Target, a zinc finger ZPR1-type domain-containing protein from Halobacteria, possibly just one domain of it: MSCSACDSPTIEFVVPEEYREYAPETVTVVSVCTRCLRLEAAEGSDSGTDSDPDPDPEPDPDFSRIGDGFPTRSSRAIPLALAIDRCSSLATNREAIETLLRAVERAGADPLLAIDRLVDDPGVDPSIDLERRRHQLEQLLY

Starting nanobody, numbered sequentially along the chain: DVQLQASGGGSVQAGGSLRLSCVASQNISEDTLMGWYRQVPGSQRERVALIEDDGTAYAGSVEGRFTISRDNAKNSIYLQMNNLKPEDSAVYYCRALYDGSYWGQGTQVTVSS

Structure prediction before any mutation:
């Protein structure tokens, strides 16, 4: 699985029902690029032709592959990933971003601190100007 | 440091229109987040409209009646306010988000019934 924009590895995960409206195309499964943080609707490429109709659930997604600053628990990581993707337009997505960042906070993480660590991580090259967006989010929401 | 100058307020009867203007002291880029807020004495400032690049958003109470727009050549944003209601009476402030948050001085809008 690789990012359509930068060909870096991606992480697939299931979007919980409570956040599904924030997923691209409102799909159930999305991918996040480990380098540029772009979200894309994921079309499962599982081995559906496998004769074993009872596959084990896929393991929990490993968000540590993005970097040490990114939350590893899905309850924190998923809303943060969705919020970062929505930062492509703060005017259009303000309410969604606020809801998602509050979800990260309720799950016990500091979303602006996580973003700061991503901005400083040389292994992460966001498709948006995440440093500028981080400052704008602080002023707009806090 | 960015300076914002808001103007265009005034008194109108319900159903009337006003157009607010806000001029920035520096060039504003298409990806600069700007907006209009309003405040009634004793209340917190309420977000009315936002504009950024190719996106806009409105408070539900003004959607369909107010239009935010931008003219980058004049370093300005505008708020066209149609079908004004007494509930729209407030001091209106423009705001720009660059590397910090900058506010214009308010312009009073008064709508009489």
């Amino acid at each position: 699985m690789s990012c359509s924009a930068c060909d870096s590895p991606t992480i697939e995960f299931v979007v919980p029902e409570e956040y599904r409206e924030y997923a691209p195309e409102t799909v159930t499964v999305v991918s996040v690029c480990t380098r540029c943080l772009r979200l894309e609707a994921a079309e499962g490429s599982d081995s559906g032709t496998d004769s074993d109709p009872d596959p084990d659930p896929e393991p929990d997604p490993d968000f540590s592959r993005i970097g040490d600053g990114f939350p590893t628990r899905s309850s924190r990581a998923i809303p943060l990933a969705l919020a970062i993707d929505r930062c492509s337009s703060l005017a259009t997505n303000r309410e969604a971003i606020e809801t998602l960042l509050r979800a990260v906070e309720r799950a016990g993480a500091d979303p602006l601190l996580a973003i700061d660590r991503l901005v400083d991580d040389p292994g992460v090259d966001p498709s948006i100007d995440l440093e500028r967006r981080r400052h704008q989010l602080e002023q707009l929401l806090y | 440091d960015v300076q914002l100058q808001a103007s265009g307020g005034g008194s109108v009867q319900a159903g009337g229109s006003l157009r607010l203007s806000c001029v920035a002291s520096q060039n504003i880029s298409e990806d600069t987040l700007m907006g209009w807020y309003r405040q009634v004495p004793g209340s917190q400032r309420e977000r009315v409209a936002l504009i950024e690049d190719d996106g806009t958003a409105y408070a539900g109470s003004v959607e369909g009646r107010f239009t935010i727009s931008r003219d980058n050549a004049k370093n300005s944003i505008y708020l066209q306010m149609n079908n004004l209601k007494p509930e729209d009476s407030a001091v209106y402030y423009c705001r720009a988000l660059y590397d910090g948050s900058y506010w214009g001085q308010g312009t009073q809008v008064t709508v009489s019934s």

The site has two parts. One is the target's loop from Ser89 to Thr92, flanked by helical Ser88 and Arg94. The other is a helical face bearing Glu131, Arg132, Arg133, His135, Gln136, Gln139 and Leu140, with Asp129 in a nearby loop. All structures and outcomes here are computed by structure prediction, and no binding has been measured. Each design makes substitutions in the working design, the best nanobody so far, and is compared with it.

The first design, L50I in CDR2 with R95H in CDR3, is predicted to be harmful. In the starting nanobody, Leu50 rests on the target's Ala91 and Arg95 hydrogen-bonds to the backbone of its Gln139. Histidine may be too short for that bond, but the variant cannot be placed reliably, and either substitution could be responsible.

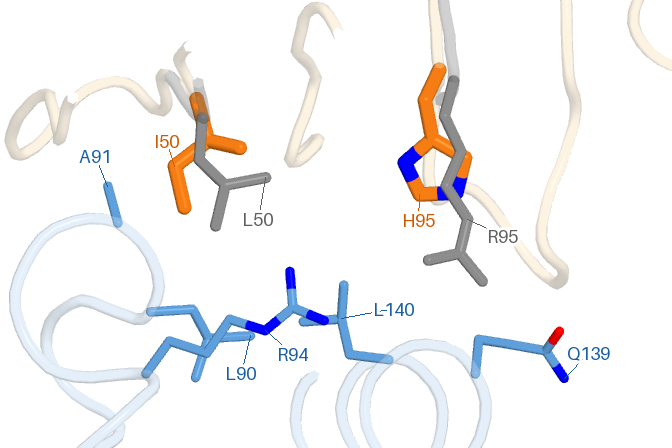
L50I and R95H near target Ala91 and Gln139, with old side chains gray, new ones orange and target residues blue. In every panel, a dashed line is a polar contact in that particular model; the text counts only contacts that most of the models share.

D99Y, in CDR3, is predicted to be very helpful. Asp99 has no consistent partner, whereas tyrosine lies against the target's Glu131, Arg132 and His135, and the neighbouring nanobody residue Tyr98 now meets Arg132 too. The ring probably covers helical surface that a short carboxylate leaves bare. This becomes the working design.

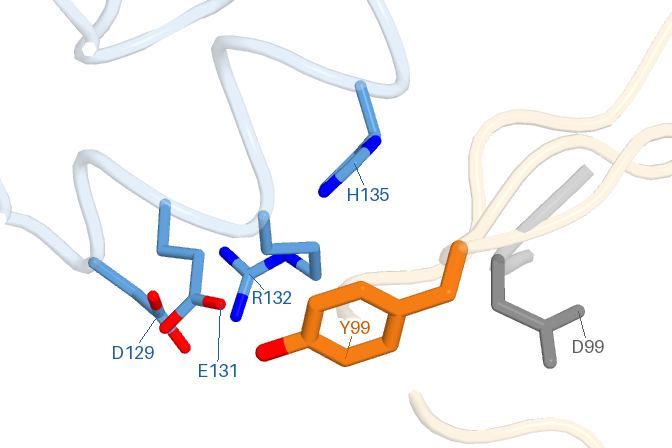
D99Y with target Asp129, Glu131, Arg132 and His135.

For L97R, also in CDR3, the predicted effect is very harmful. Leu97 sits against the target's Gln139 and Leu140 while its backbone hydrogen-bonds to Gln136. With arginine no dependable pose emerges, perhaps because a long, charged side chain suits this partly nonpolar patch poorly.

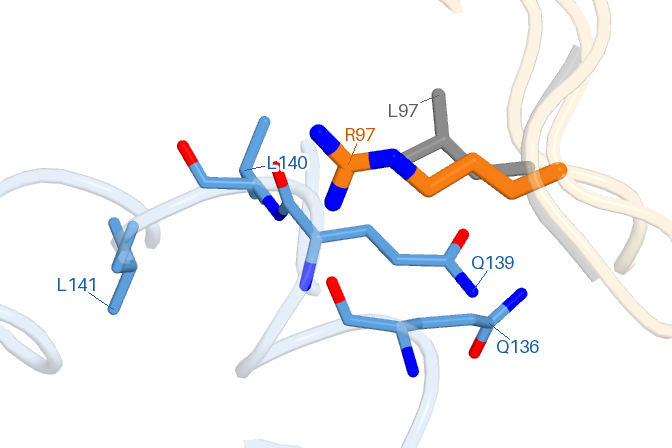
L97R laid onto the earlier design's pose, with target Gln136, Gln139, Leu140 and Leu141.

In CDR1, L33H is predicted to be very harmful. Leu33 touches the target's Leu90, Ala91 and Leu140, linking loop and helix through nonpolar contacts. The histidine variant has no trustworthy placement, and I would infer that a polar ring fits badly among those side chains.

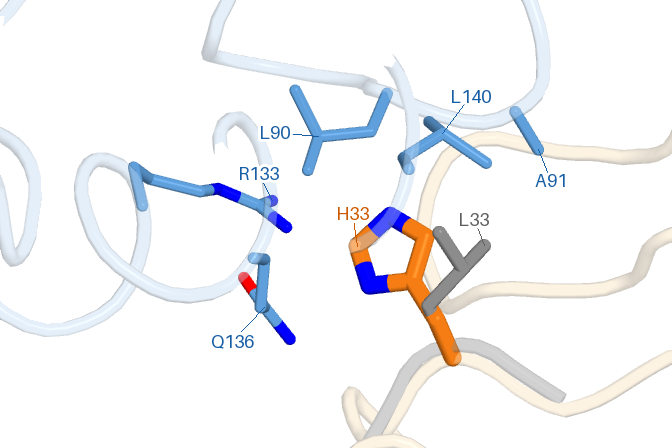
L33H laid onto the earlier design's pose, with target Leu90, Ala91, Gln136 and Leu140.

The CDR2 substitution G55D is predicted to be helpful. Gly55 only grazes the target's Ala91 and Thr92, but aspartate hydrogen-bonds to Ser89. A short carboxylate is a natural partner for a serine hydroxyl, which likely explains the gain. Asp55 joins Tyr99 in the working design.

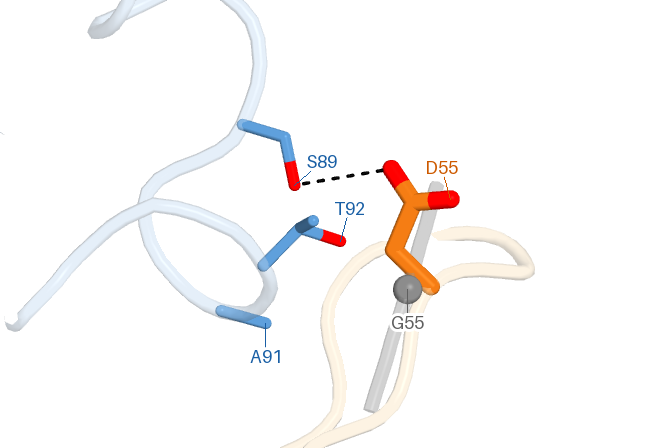
G55D with target Ser89, Ala91 and Thr92.

Combining A57F in CDR2 with Y99R is predicted to be very harmful. Ala57 just brushes the target's Ala91, while Tyr99 now hydrogen-bonds to Asp129 in addition to its helix contacts. Phenylalanine might crowd the loop, or arginine might be repelled by the target's Arg132, but the pose is too uncertain to say.

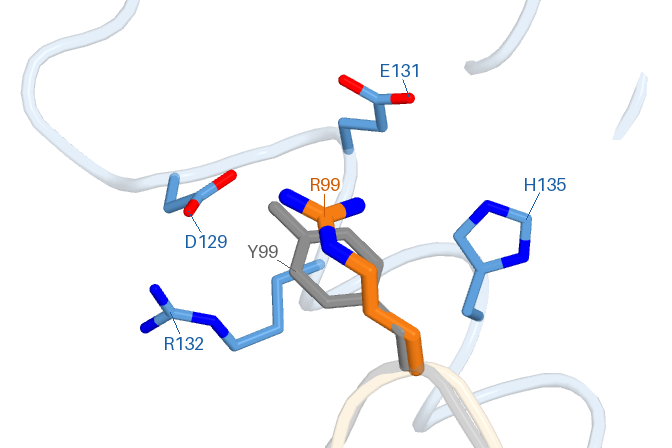
Y99R with target Asp129, Glu131, Arg132 and His135.

L50F is predicted to be very harmful. Phenylalanine keeps leucine's contact with the target's Ala91 and adds Leu140, and the nanobody's framework Arg47 gains a hydrogen bond to the Leu140 backbone. These added contacts do not explain the result.

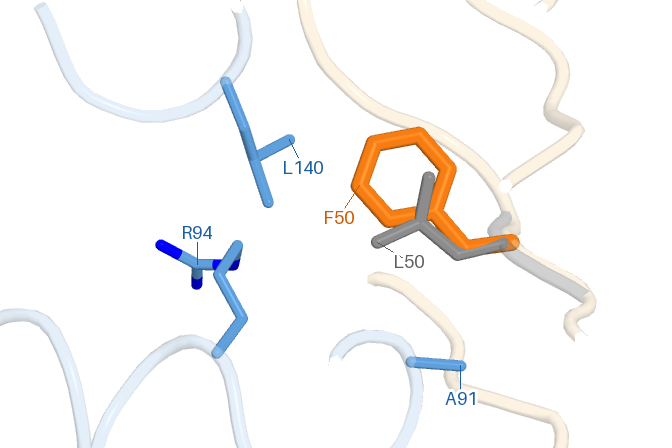
L50F with target Ala91, Arg94 and Leu140.

Back in CDR1, D31P is predicted to be harmful. Asp31 lies against the target's Arg132, forms a salt bridge with it and makes a backbone hydrogen bond to Gln136. Proline retains only a glancing touch on Arg132. It has no charge and restricts the backbone, and either could matter.

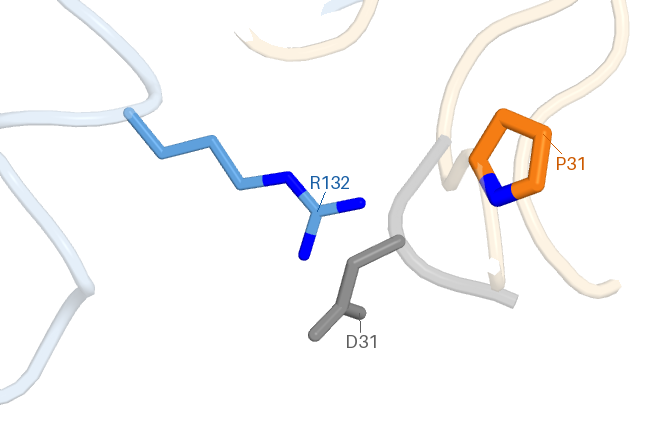
D31P with target Arg132, the old binder laid onto the new pose.

The pair L33Y and Y99H is predicted to be very harmful. It alters both Leu33's nonpolar contacts with the target's Leu90, Ala91 and Leu140 and Tyr99's hold on Asp129 and the helix. No reliable pose results. A ring at position 33 may again be unwelcome, though the shorter histidine at 99 could equally be the cause.

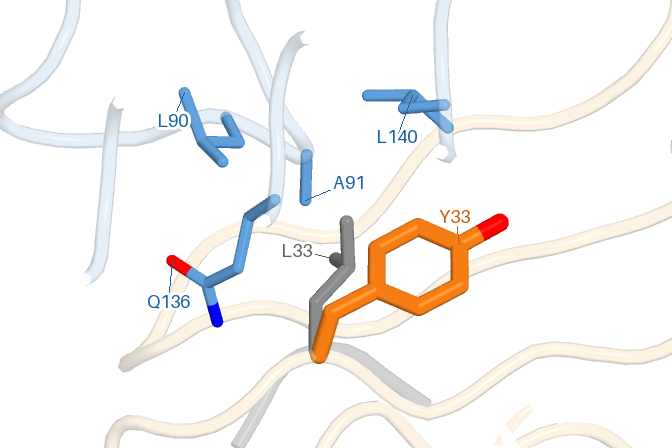
L33Y laid onto the earlier design's pose, with target Leu90, Ala91, Gln136 and Leu140.

Y98F, which removes a single hydroxyl from CDR3, is predicted to be harmful. Tyr98 leans on the target's Arg132, whereas phenylalanine only skims Gln136. The nanobody's Asp31 also loses its packing on Arg132 and its backbone bond to Gln136. A polar group at position 98 may help organize this corner of the interface.

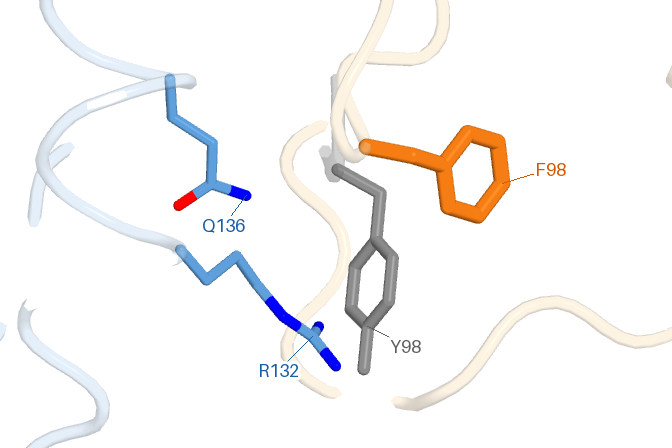
Y98F with target Arg132 and Gln136.

Together, D55E and Y99D are predicted to be very harmful. Glu55 keeps the hydrogen bond to the target's Ser89 and adds a bond and packing with Thr92. Asp99, however, gives up tyrosine's contacts for a faint touch on His135, and the nanobody's Asp31 and Tyr98 stop packing on Arg132. Since this reverses D99Y, position 99 is the likelier cause, although Glu55 may contribute.

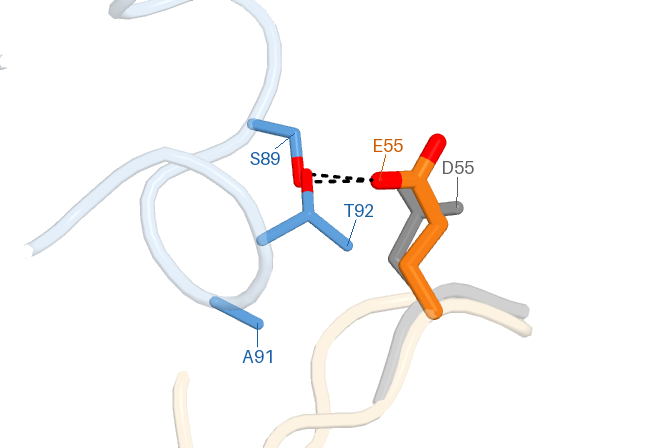
D55E with target Ser89, Ala91 and Thr92.

T32S in CDR1 with Y99I is predicted to be very harmful. Threonine and serine alike hardly reach the target's Gln136. Isoleucine loses tyrosine's bond to Asp129 and its packing along the helix, merely brushing His135. That suggests hydrophobicity alone is insufficient at position 99, though the substitutions are not separated.

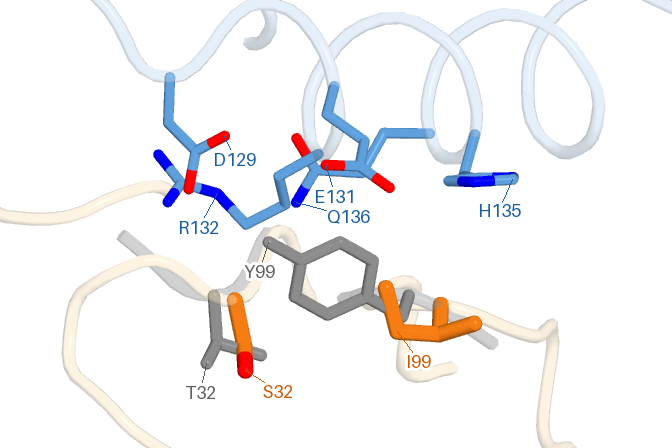
Y99I and T32S with target Asp129, Glu131, Arg132, His135 and Gln136.

The design carrying D31E and A57D is predicted to be helpful. Glu31 keeps the packing on the target's Arg132 and the backbone bond to Gln136, but loses the salt bridge. Asp57 turns alanine's marginal contact with Ala91 into packing and forms a salt bridge with the target's Arg94. Elsewhere in the nanobody, Asp55 gains a bond to target Thr92, while Leu33 and Leu50 come off Ala91. The new salt bridge is an appealing explanation, but neither substitution is tested alone. Both enter the working design.

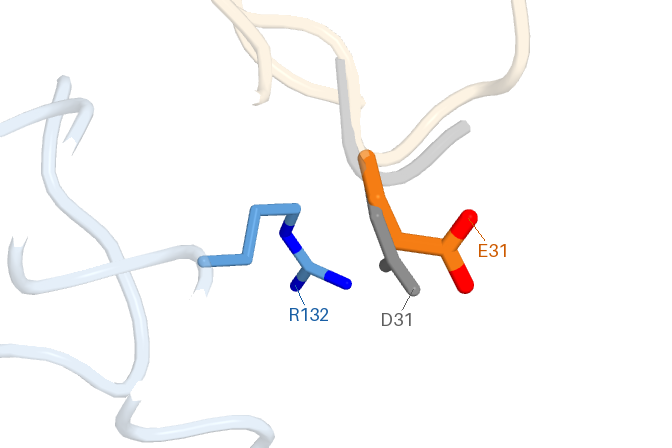
D31E with target Arg132.

In CDR2, E52I is predicted to be very harmful. Glu52 hydrogen-bonds to the backbone of the target's Leu90 and Ala91 and forms a salt bridge with Arg133, none of which an isoleucine side chain can do. The nanobody's Asp55 takes over those backbone bonds but loses its bond to Ser89, while Leu33 leaves target Leu90 and Leu97 leaves Leu140. The glutamate appears to hold the surrounding contacts in register.

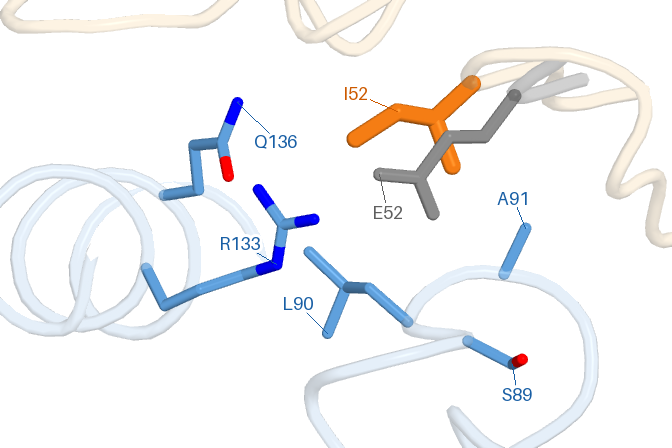
E52I with target Ser89, Leu90, Ala91, Arg133 and Gln136.

Pairing I51G with D55E, both in CDR2, is predicted to be very harmful. Position 51 scarcely meets the target's Ala91 either way, and Glu55 keeps the bonds to Ser89 and Thr92 while losing the packing on Thr92. The nanobody's Leu33 and Glu52 gain contact with Ala91 as Asp57 loses it. Such modest shifts explain little; glycine may loosen the support beneath CDR2.

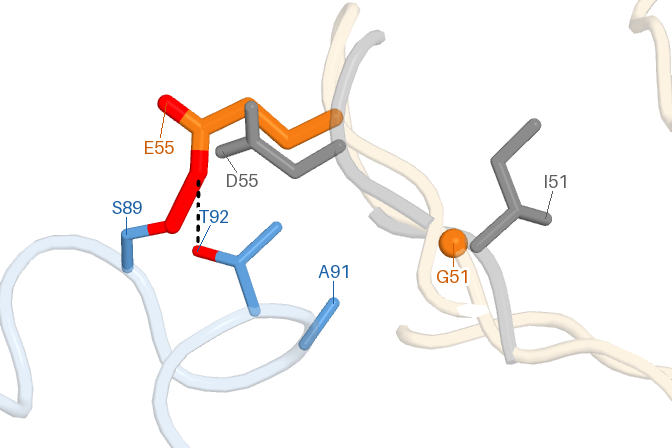
D55E and I51G with target Ser89, Ala91 and Thr92.

For D55H, the predicted effect is harmful. Asp55 bonds to the target's Ser89 and Thr92 and rests against the latter, whereas histidine keeps only the Thr92 bond. The nanobody's Glu31 also loses its backbone bond to target Gln136. A compact carboxylate seems better shaped to engage both loop residues.

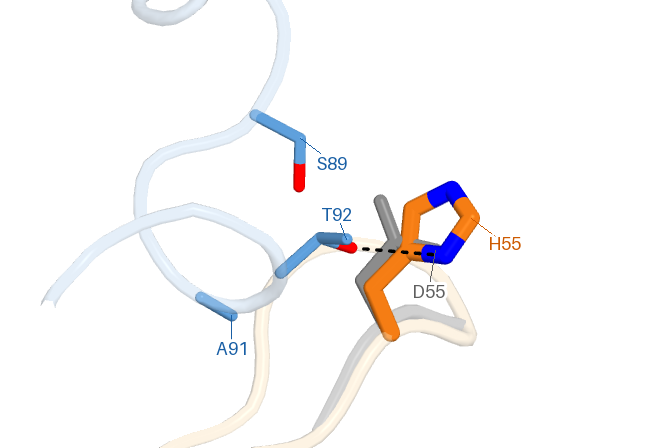
D55H with target Ser89, Ala91 and Thr92.

L50W is predicted to be very harmful. Leu50 by now rests on the target's Leu140, and tryptophan adds Ala91 and Arg94. The nanobody's Leu33 trades target Leu90 for Ala91, and its Arg47 parts from Arg94, relieving a close approach of like charges. As with phenylalanine, broader contact does not pay, perhaps because a large ring disturbs how the surfaces seat.

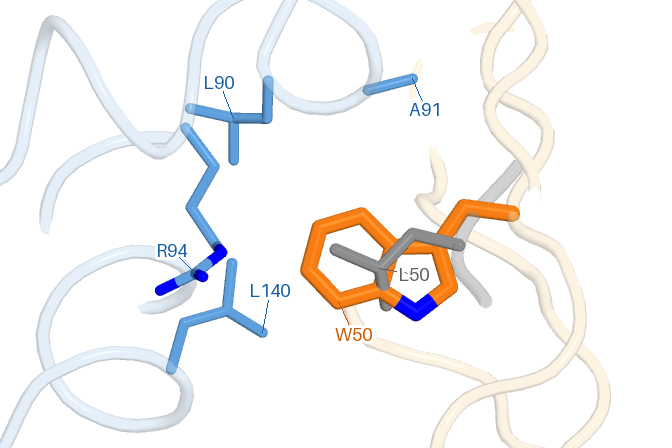
L50W with target Leu90, Ala91, Arg94 and Leu140.

In CDR3, L97I with Y98D is predicted to be helpful. Ile97 preserves leucine's contacts with the target's Gln136, Gln139 and Leu140 and adds packing on Gln136. Asp98 stays against the target's Arg132 and gains a salt bridge, consistent with a preference for polar groups here, and the nanobody's Leu33 regains target Ala91. Either substitution could supply the gain, and both are kept.

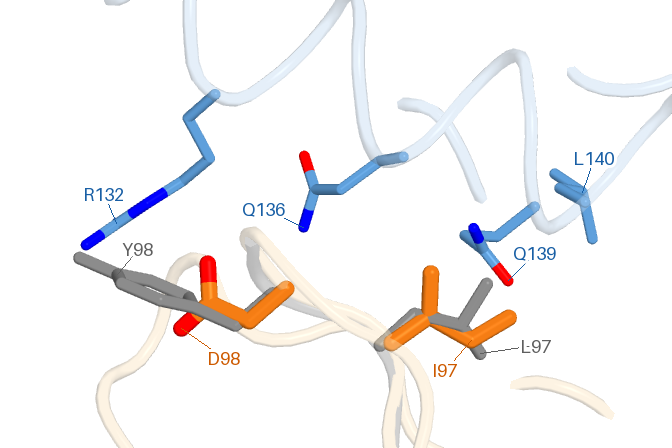
L97I and Y98D with target Arg132, Gln136, Gln139 and Leu140.

This is the best design overall, carrying D31E, G55D, A57D, L97I, Y98D and D99Y. It is predicted to be far better than the start, with a confidently modelled interface in which Glu31 also forms a salt bridge to the target's Arg132.

Final nanobody: DVQLQASGGGSVQAGGSLRLSCVASQNISEETLMGWYRQVPGSQRERVALIEDDDTDYAGSVEGRFTISRDNAKNSIYLQMNNLKPEDSAVYYCRAIDYGSYWGQGTQVTVSS

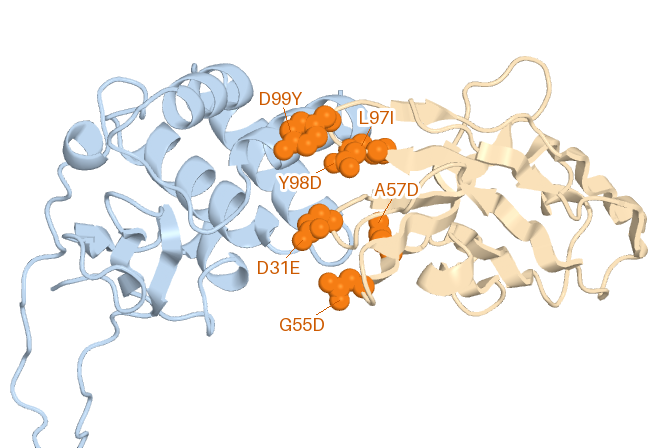
The whole final complex, with the target pale blue, the binder pale orange and side chains that differ from the start as orange spheres.

For this target, the predictions favor an aliphatic centre ringed by acidic side chains. The binder's Leu33, Leu50 and leucine or isoleucine at 97 cover the patch formed by target Leu90, Ala91 and Leu140. Around it, binder Glu52 holds the loop backbone and Arg133, Asp55 bonds to Ser89 and Thr92, Asp57 pairs with Arg94, and Glu31 and Asp98 share Arg132, although the individual value of those last three is untested. Binder Tyr99, the largest single predicted gain, lies along the target helix and bonds to Asp129, while binder Arg95 and Ser101 engage Gln139.

The predictions argue against rings at binder positions 33 and 50, arginine at 97, proline at 31, histidine at 55, phenylalanine at 98 and loss of the carboxylate at 52. They also favor keeping Tyr99, since every design that replaces it fares much worse, albeit always alongside a second substitution.